Designing a minibinder against a DUF4188 domain-containing protein

The target is a DUF4188 domain-containing protein from Alphaproteobacteria: MQGEVARRVTVNVSAWPDMVMVLLGFRVGALRGLPSFLSIGRGLAAIRRSPPDGLLHSDGGLYAWNHVGIRQYWRDLESLEAFTRSEPHGGWWREFLADRHGNGFWHEAYSARGGMEAIYVDMPEPPGLGAFAPPMAAQGRMLSSRGRLGR

The starting binder is: MKTIEEQLEELKQEYVEEFGPKKSDLLEMLKVARSMAEKGAESEDAKEFAEAVFNYLIREFKKMIEEKKKEEQ

Co-folded model of the target and the binder:
């Protein structure tokens, strides 16, 4: 008796030729990182409650007990950038840069139009692209996703 | 005598009774915090962190419930 043949399904994404997928990670290093963790958590919950324009989908999981991962699909880079400039994300980011509280953050963005970029802030062992790609300082135009993608 | 988890579960249930089971910042944060605690069950650092998050959520649930009951007076 043969087992059931796997059902294969594909999808059509042609409606989003400029789609951007973002992987976000937040690693908690110490208990003093709790306030930042809670602030980011509230911001992410707000996004799920009232999704910004252009957010197609968001899901998440844990890489480890202290390392939260989030995956987001955006219609295009412009919608992602508009969100990153909006509140509460802007406020959260400013507070994080002022004091990391022993926490680390990373993201990777992938464009349907090609190109990849990453930013790592206080990550002791950068994951993904940072695990093998040559590092370089994030300065000047490299402080933004648009600059890092050459756009 | 109630453990942190028992208090939290009681408050979560009361919250749902007052606000419904719909999407909520606090309910989502609780889900994440429980997942972190579960994944780090053998780590003392994970236990300490989870308890801190649970205590924060207990305070926030109480605050939300009390404020809602005041509005209904």
């Amino acid at each position: 008796m043969q087992g059931e043949v796997a059902r294969r399904v594909t999808v059509n994404v042609s409606a989003w030729p400029d789609m951007v997928m973002v992987l976000l990670g937040f690693r908690v290093g110490a208990l003093r990182g709790l306030p930042s963790f809670l602030s980011i958590g509230r911001g992410l919950a707000a996004i799920r409650r009232s999704p910004p324009d252009g957010l197609l989908h968001s899901d998440g999981g844990l890489y480890a007990w202290n390392h939260v991962g989030i995956r987001q699909y955006w219609r295009d880079l412009e919608s992602l950038e508009a969100f990153t400039r909006s509140e509460p994300h802007g406020g959260w980011w400013r507070e994080f840069l002022a004091d990391r509280h022993g926490n680390g953050f990373w993201h990777e963005a992938y464009s349907a139009r090609g190109g990849m970029e990453a930013i790592y802030v206080d990550m002791p062992e950068p994951p993904g692209l940072g695990a093998f790609a040559p590092p370089m300082a994030a300065q000047g135009r490299m402080l933004s996703s648009r600059g890092r993608l050459g756009r | 005598m109630k453990t942190i988890e028992e208090q939290l579960e009681e408050l979560k249930q009361e919250y749902v009774e007052e606000f419904g089971p719909k999407k909520s910042d606090l309910l989502e944060m609780l889900k994440v915090a429980r997942s972190m605690a579960e994944k780090g069950a053998e780590s003392e650092d994970a236990k300490e962190f989870a308890e801190a998050v649970f205590n924060y959520l207990i305070r926030e649930f109480k605050k939300m419930i009390e404020e809602k009951k005041k509005e209904e007076q």

All structures and binding effects described here are predictions, not measurements.

The first mutant, K23P/K39A/A46G, is a better predicted binder than the starting design. In binder helix 2, K39 lay against target L62, A64 and W65, and alanine keeps only W65. Glycine at 46, in helix 3, just grazes that tryptophan, while loop position 23 stays peripheral. Binder M36 gains target V68, so smaller neighbours may let it settle in, though no single swap can be credited. This mutant becomes the template, the design on which further swaps are made.

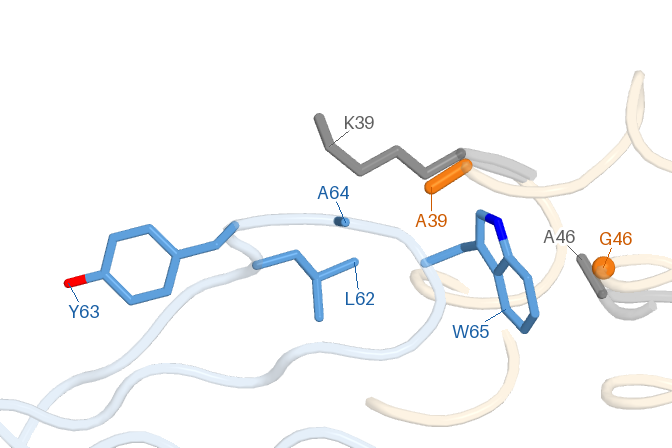
K39A and A46G near target L62, Y63, A64 and W65, with old side chains gray, new ones orange and target residues blue. Each close-up shows one of several predicted models, with close polar atoms joined by dashes; the text counts only contacts that most of the models share.

With D25N/E28A, the modelled interaction gets much weaker, and the binder cannot be placed reliably. Both swaps remove acids from helix 2: D25 formed a salt bridge with target R49, and E28 lay against target A45. Losing negative charge beside an arginine-rich helix is a plausible cause.

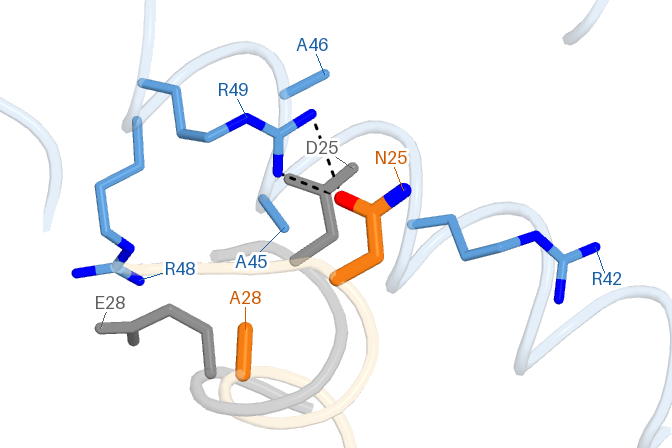
D25N and E28A beside target R42, A45, A46, R48 and R49.

M29V/Y56E strengthens the modelled interaction. Valine keeps target R42 and trades L38 for G41, while glutamate preserves the tyrosine's contact with L38, presumably through its methylenes. Binder M36 gains target W65 and binder F49 gains N66, although D25 loses its bridge to R49. Closer seating or the added negative charge could explain the gain. Both swaps enter the template.

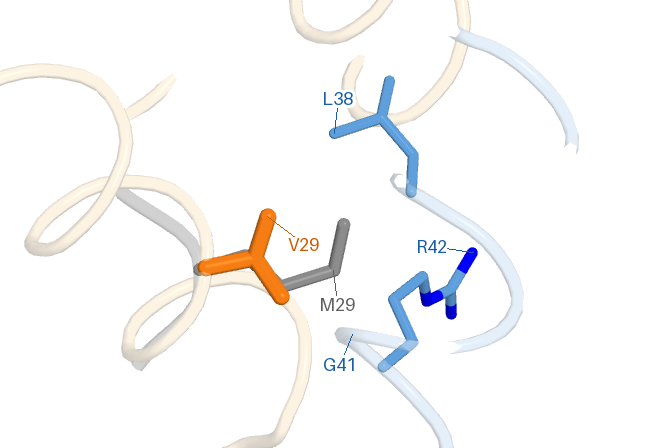
M29V with target L38, G41 and R42.

L26R/E56A gives a far poorer predicted binder, with no dependable pose. Binder L26 rested against target R42, so an arginine there would bring like charges together. Alanine at 56 also removes an acid and most of the side chain that met target L38.

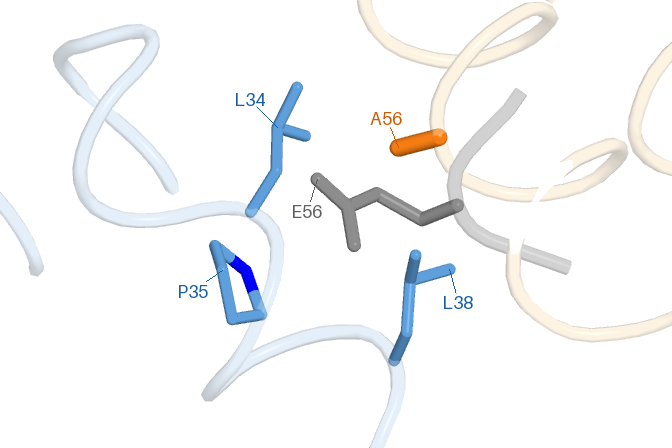
E56A with target L34, P35 and L38.

The modelled interaction also weakens sharply with G40S/D45N/E60H, and the placement becomes uncertain. In the template, G40 skims target W65, D45 lies against it, and E60 pairs with target R42. The mutant gives up that ion pair and another acid, and may crowd the tryptophan, but these effects cannot be separated.

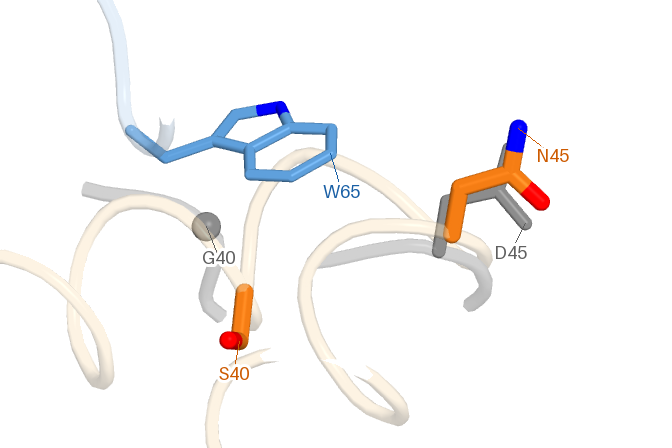
D45N and G40S around target W65, overlaid on the template's pose.

D25L/E28R is a much poorer predicted binder, again without a trustworthy pose. D25 now bridges to target R42 in the template, which leucine cannot do. Arginine at 28, by target A45, would add positive charge to an already basic neighbourhood.

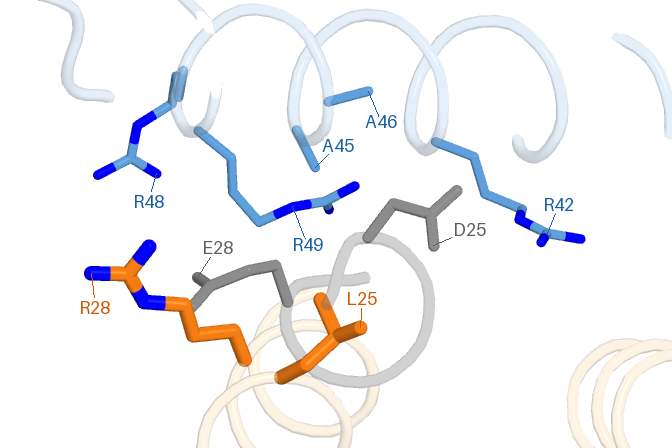
D25L and E28R by target R42, A45, A46, R48 and R49, overlaid on the template's pose.

With D25E/V53L, the modelled interaction gets stronger. Glutamate loses the R42 salt bridge but lies along target R42, A45, A46 and R49. Leucine in helix 3 reaches target L38 as well as L34, apparently filling out a hydrophobic patch. Binder E56 gains target P35, L57 gains L38, and the P23 backbone hydrogen-bonds to R49, while L26 leaves R42. This is the new template.

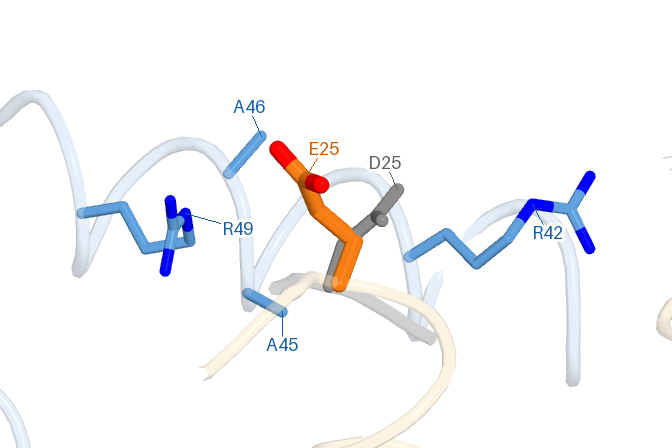
D25E alongside target R42, A45, A46 and R49.

E25Q/G40I makes the modelled interaction much weaker, leaving the pose unresolved. Glutamine keeps the shape of E25 but lacks its charge beside target R42 and R49. Isoleucine adds a branched side chain where glycine just brushed target W65. Either could be responsible.

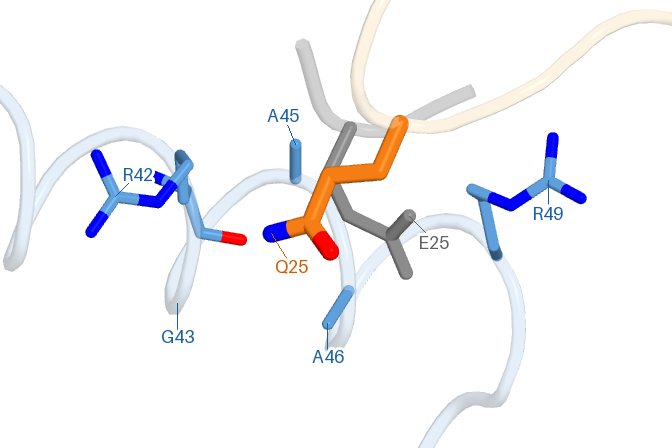
E25Q near target R42, G43, A45, A46 and R49, overlaid on the template's pose.

V29I/E48F yields a far poorer predicted binder that docks nowhere convincingly. V29 sits against target G41 and R42, where there may be little spare room, although methionine was accommodated earlier. E48 touched target L31, and phenylalanine might seem a suitable partner for it, so the contacts offer no clear explanation.

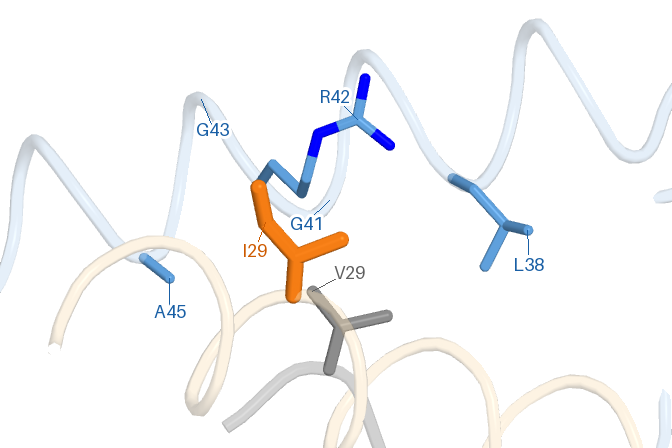
V29I facing target L38, G41, R42, G43 and A45, overlaid on the template's pose.

For A52I/L57W, too, the modelled interaction is much weaker and no reliable complex emerges. These helix 3 positions meet target L31 and L38, respectively. Both replacements are hydrophobic but larger, so they may overfill surfaces that already fit.

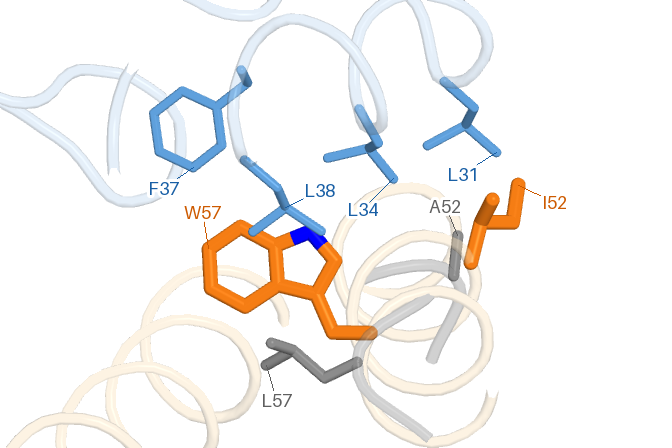
L57W and A52I with target L31, L34, F37 and L38, overlaid on the template's pose.

E25D/M64E is a better predicted binder. The restored aspartate touches less of the target but regains the R42 salt bridge. M64, in helix 3, had no consistent partner, whereas E64 also pairs with R42, so acids from both helices converge on one arginine. Binder L26 returns to R42 and L53 gains target F37, though the P23 hydrogen bond goes. The ion pairs probably outweigh the losses, and the template takes both swaps.

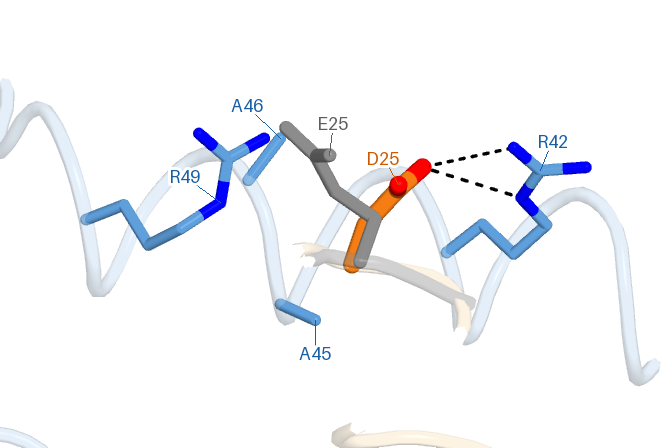
E25D with target R42, A45, A46 and R49.

S24A/E56D weakens the modelled interaction greatly, and the binder's position is left in doubt. Loop residue S24 only skirted target R49, while E56 lay over target P35 and L38. Aspartate keeps the charge but may be too short to cover them; losing the serine could also disturb the loop.

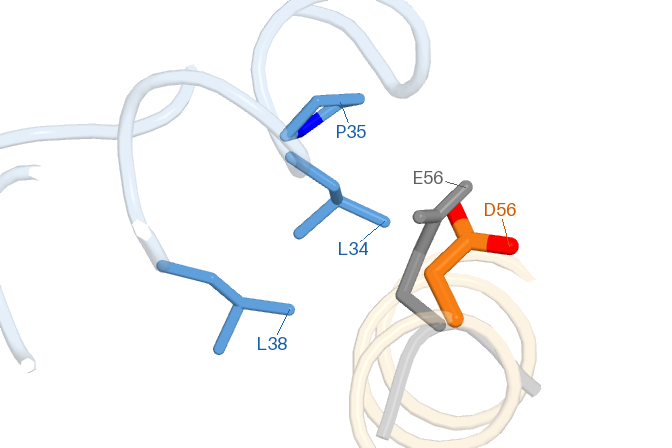
E56D near target L34, P35 and L38, overlaid on the template's pose.

L53V/E56M is a poorer predicted binder, by a more moderate margin. Valine retains target L34 but lets go of F37 and L38, and methionine trades target P35 for L34 while keeping L38. Binder V29 and E60 pick up L38, but L57 loses it and F49 loses N66. The result fits a preference for leucine at 53, although an acid is lost too.

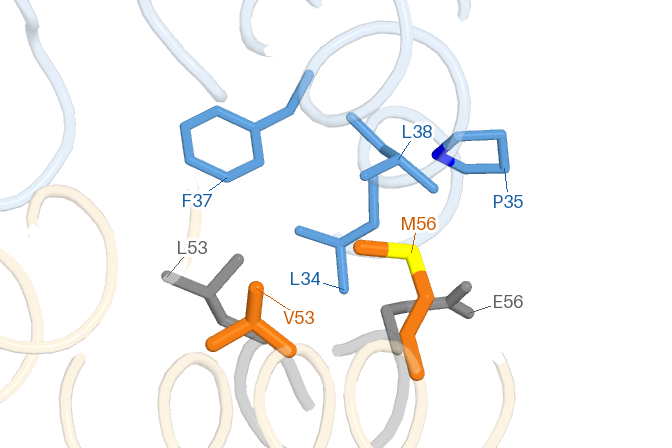
E56M and L53V against target L34, P35, F37 and L38.

With F49P/E64Y, the modelled interaction becomes far weaker and has no settled geometry. F49 nestled among target V28, L31, L34, W65 and N66. Proline removes that ring and probably distorts helix 3, while tyrosine at 64 forfeits a salt bridge to target R42.

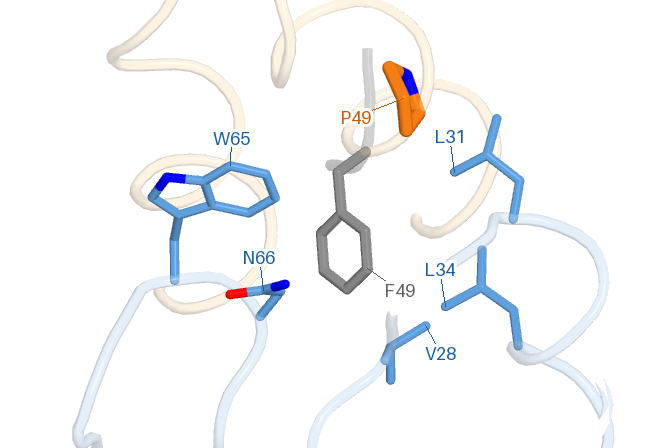
F49P amid target V28, L31, L34, W65 and N66, overlaid on the template's pose.

P23W/S24Y/F49W is a much poorer predicted binder. The new loop aromatics find little to hold: W23 grazes target R49 and Y24 has no regular partner. W49 gains target G29 and A30 but loses L34 and N66, suggesting that the larger ring sits differently. Binder D25 switches its bridge from target R42 to R49, and E28 loses one with R48.

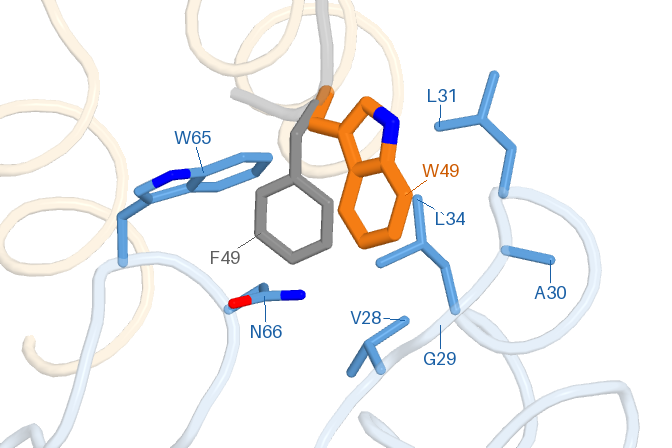
F49W with target V28, G29, A30, L31, L34, W65 and N66.

The modelled interaction gets much weaker with L53W/E64M, whose binding mode is uncertain. Tryptophan may be too bulky for the space leucine filled among target L34, F37 and L38. Methionine at 64 drops the pairing with target R42, but an earlier template managed without it, which casts more suspicion on the tryptophan.

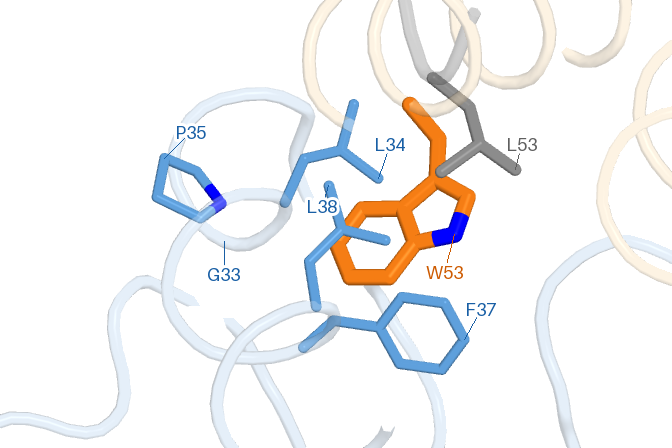
L53W by target G33, L34, P35, F37 and L38, overlaid on the template's pose.

D25L/E28V/M36F is a far poorer predicted binder, with no credible placement. The swaps at 25 and 28 remove salt bridges to target R42 and R48. Flexible M36 fitted among target F37, L62, W65, N66 and V68, a contour that a rigid ring may not follow.

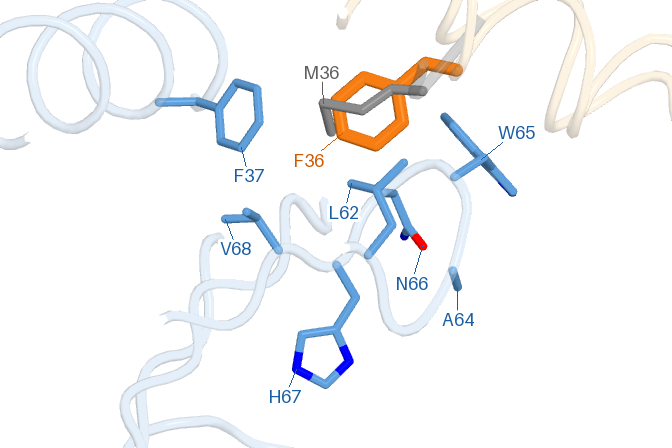
M36F with target F37, L62, A64, W65, N66, H67 and V68.

E28L/E56R likewise leaves the modelled interaction much weaker and the pose unreliable. Leucine cannot replace the ion pair between E28 and target R48. Arginine has methylenes to offer target P35 and L38, but it reverses the charge facing a basic surface.

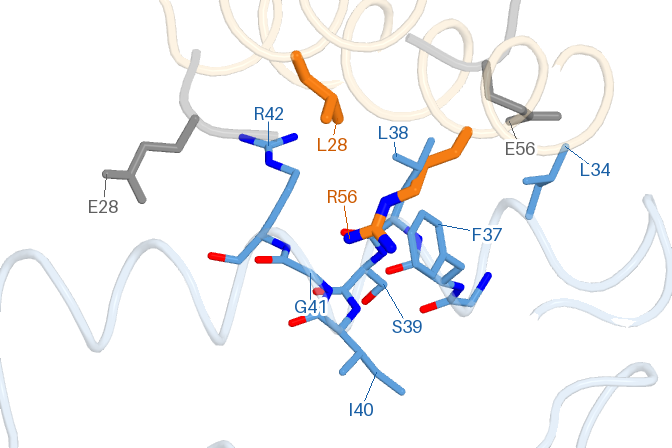
E28L and E56R with target L34 and S36 through R42, overlaid on the template's pose.

D25A/G46R makes a much poorer predicted binder. Alanine touches target A45 and A46 but abandons R42. The new arginine lies against target W65, yet binder D45 loses that tryptophan, F49 loses N66 and L53 loses F37. The long side chain may be levering helix 3 away, compounding the lost salt bridge.

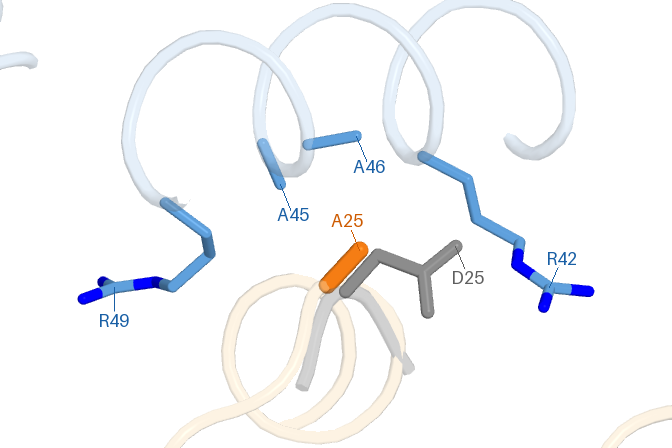
D25A with target R42, A45, A46 and R49.

The best design overall is therefore the template reached with E25D/M64E. It carries K23P/M29V/K39A/A46G/V53L/Y56E/M64E relative to the start and is a far better predicted binder, with a confidently modelled interface.

Its sequence is: MKTIEEQLEELKQEYVEEFGPKPSDLLEVLKVARSMAEAGAESEDGKEFAEALFNELIREFKKEIEEKKKEEQ

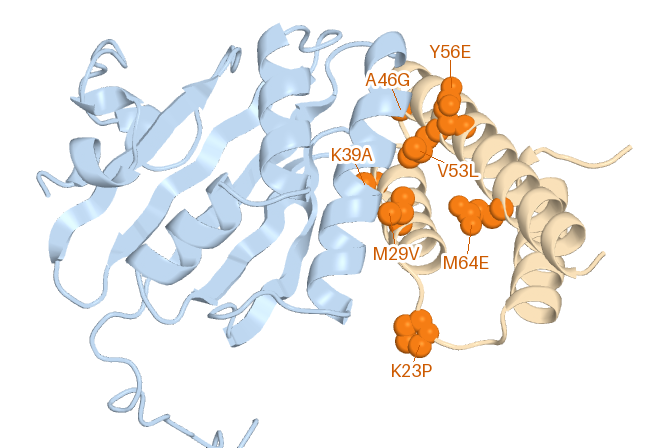
The final complex, with the target pale blue, the binder pale orange and side chains that differ from the start as orange spheres.

The predictions favor a binder that combines a fitted hydrophobic face with acids aimed at the target's arginines. Binder M36 and F49 carry the contacts around target W65, while L53 and L57 cover the helix bearing target L34, F37 and L38. Methionine, phenylalanine and leucine appear to be about the sizes these sites want. Small residues suit the margins: V29 by target G41, A39, G40 and G46 by W65, and A52 by L31.

On the charged side, the models favor D25, E60 and E64 around target R42, E28 toward R48, and a glutamate at 56 lying over P35 and L38. Glutamate also serves at 25, but every mutant with a neutral residue there is a poorer predicted binder. The changes to avoid are stripping these acids, adding arginines, enlarging the well-fitted hydrophobic residues and putting proline into helix 3. Because the swaps always come in groups, these broad patterns are firmer than the verdict on any one residue.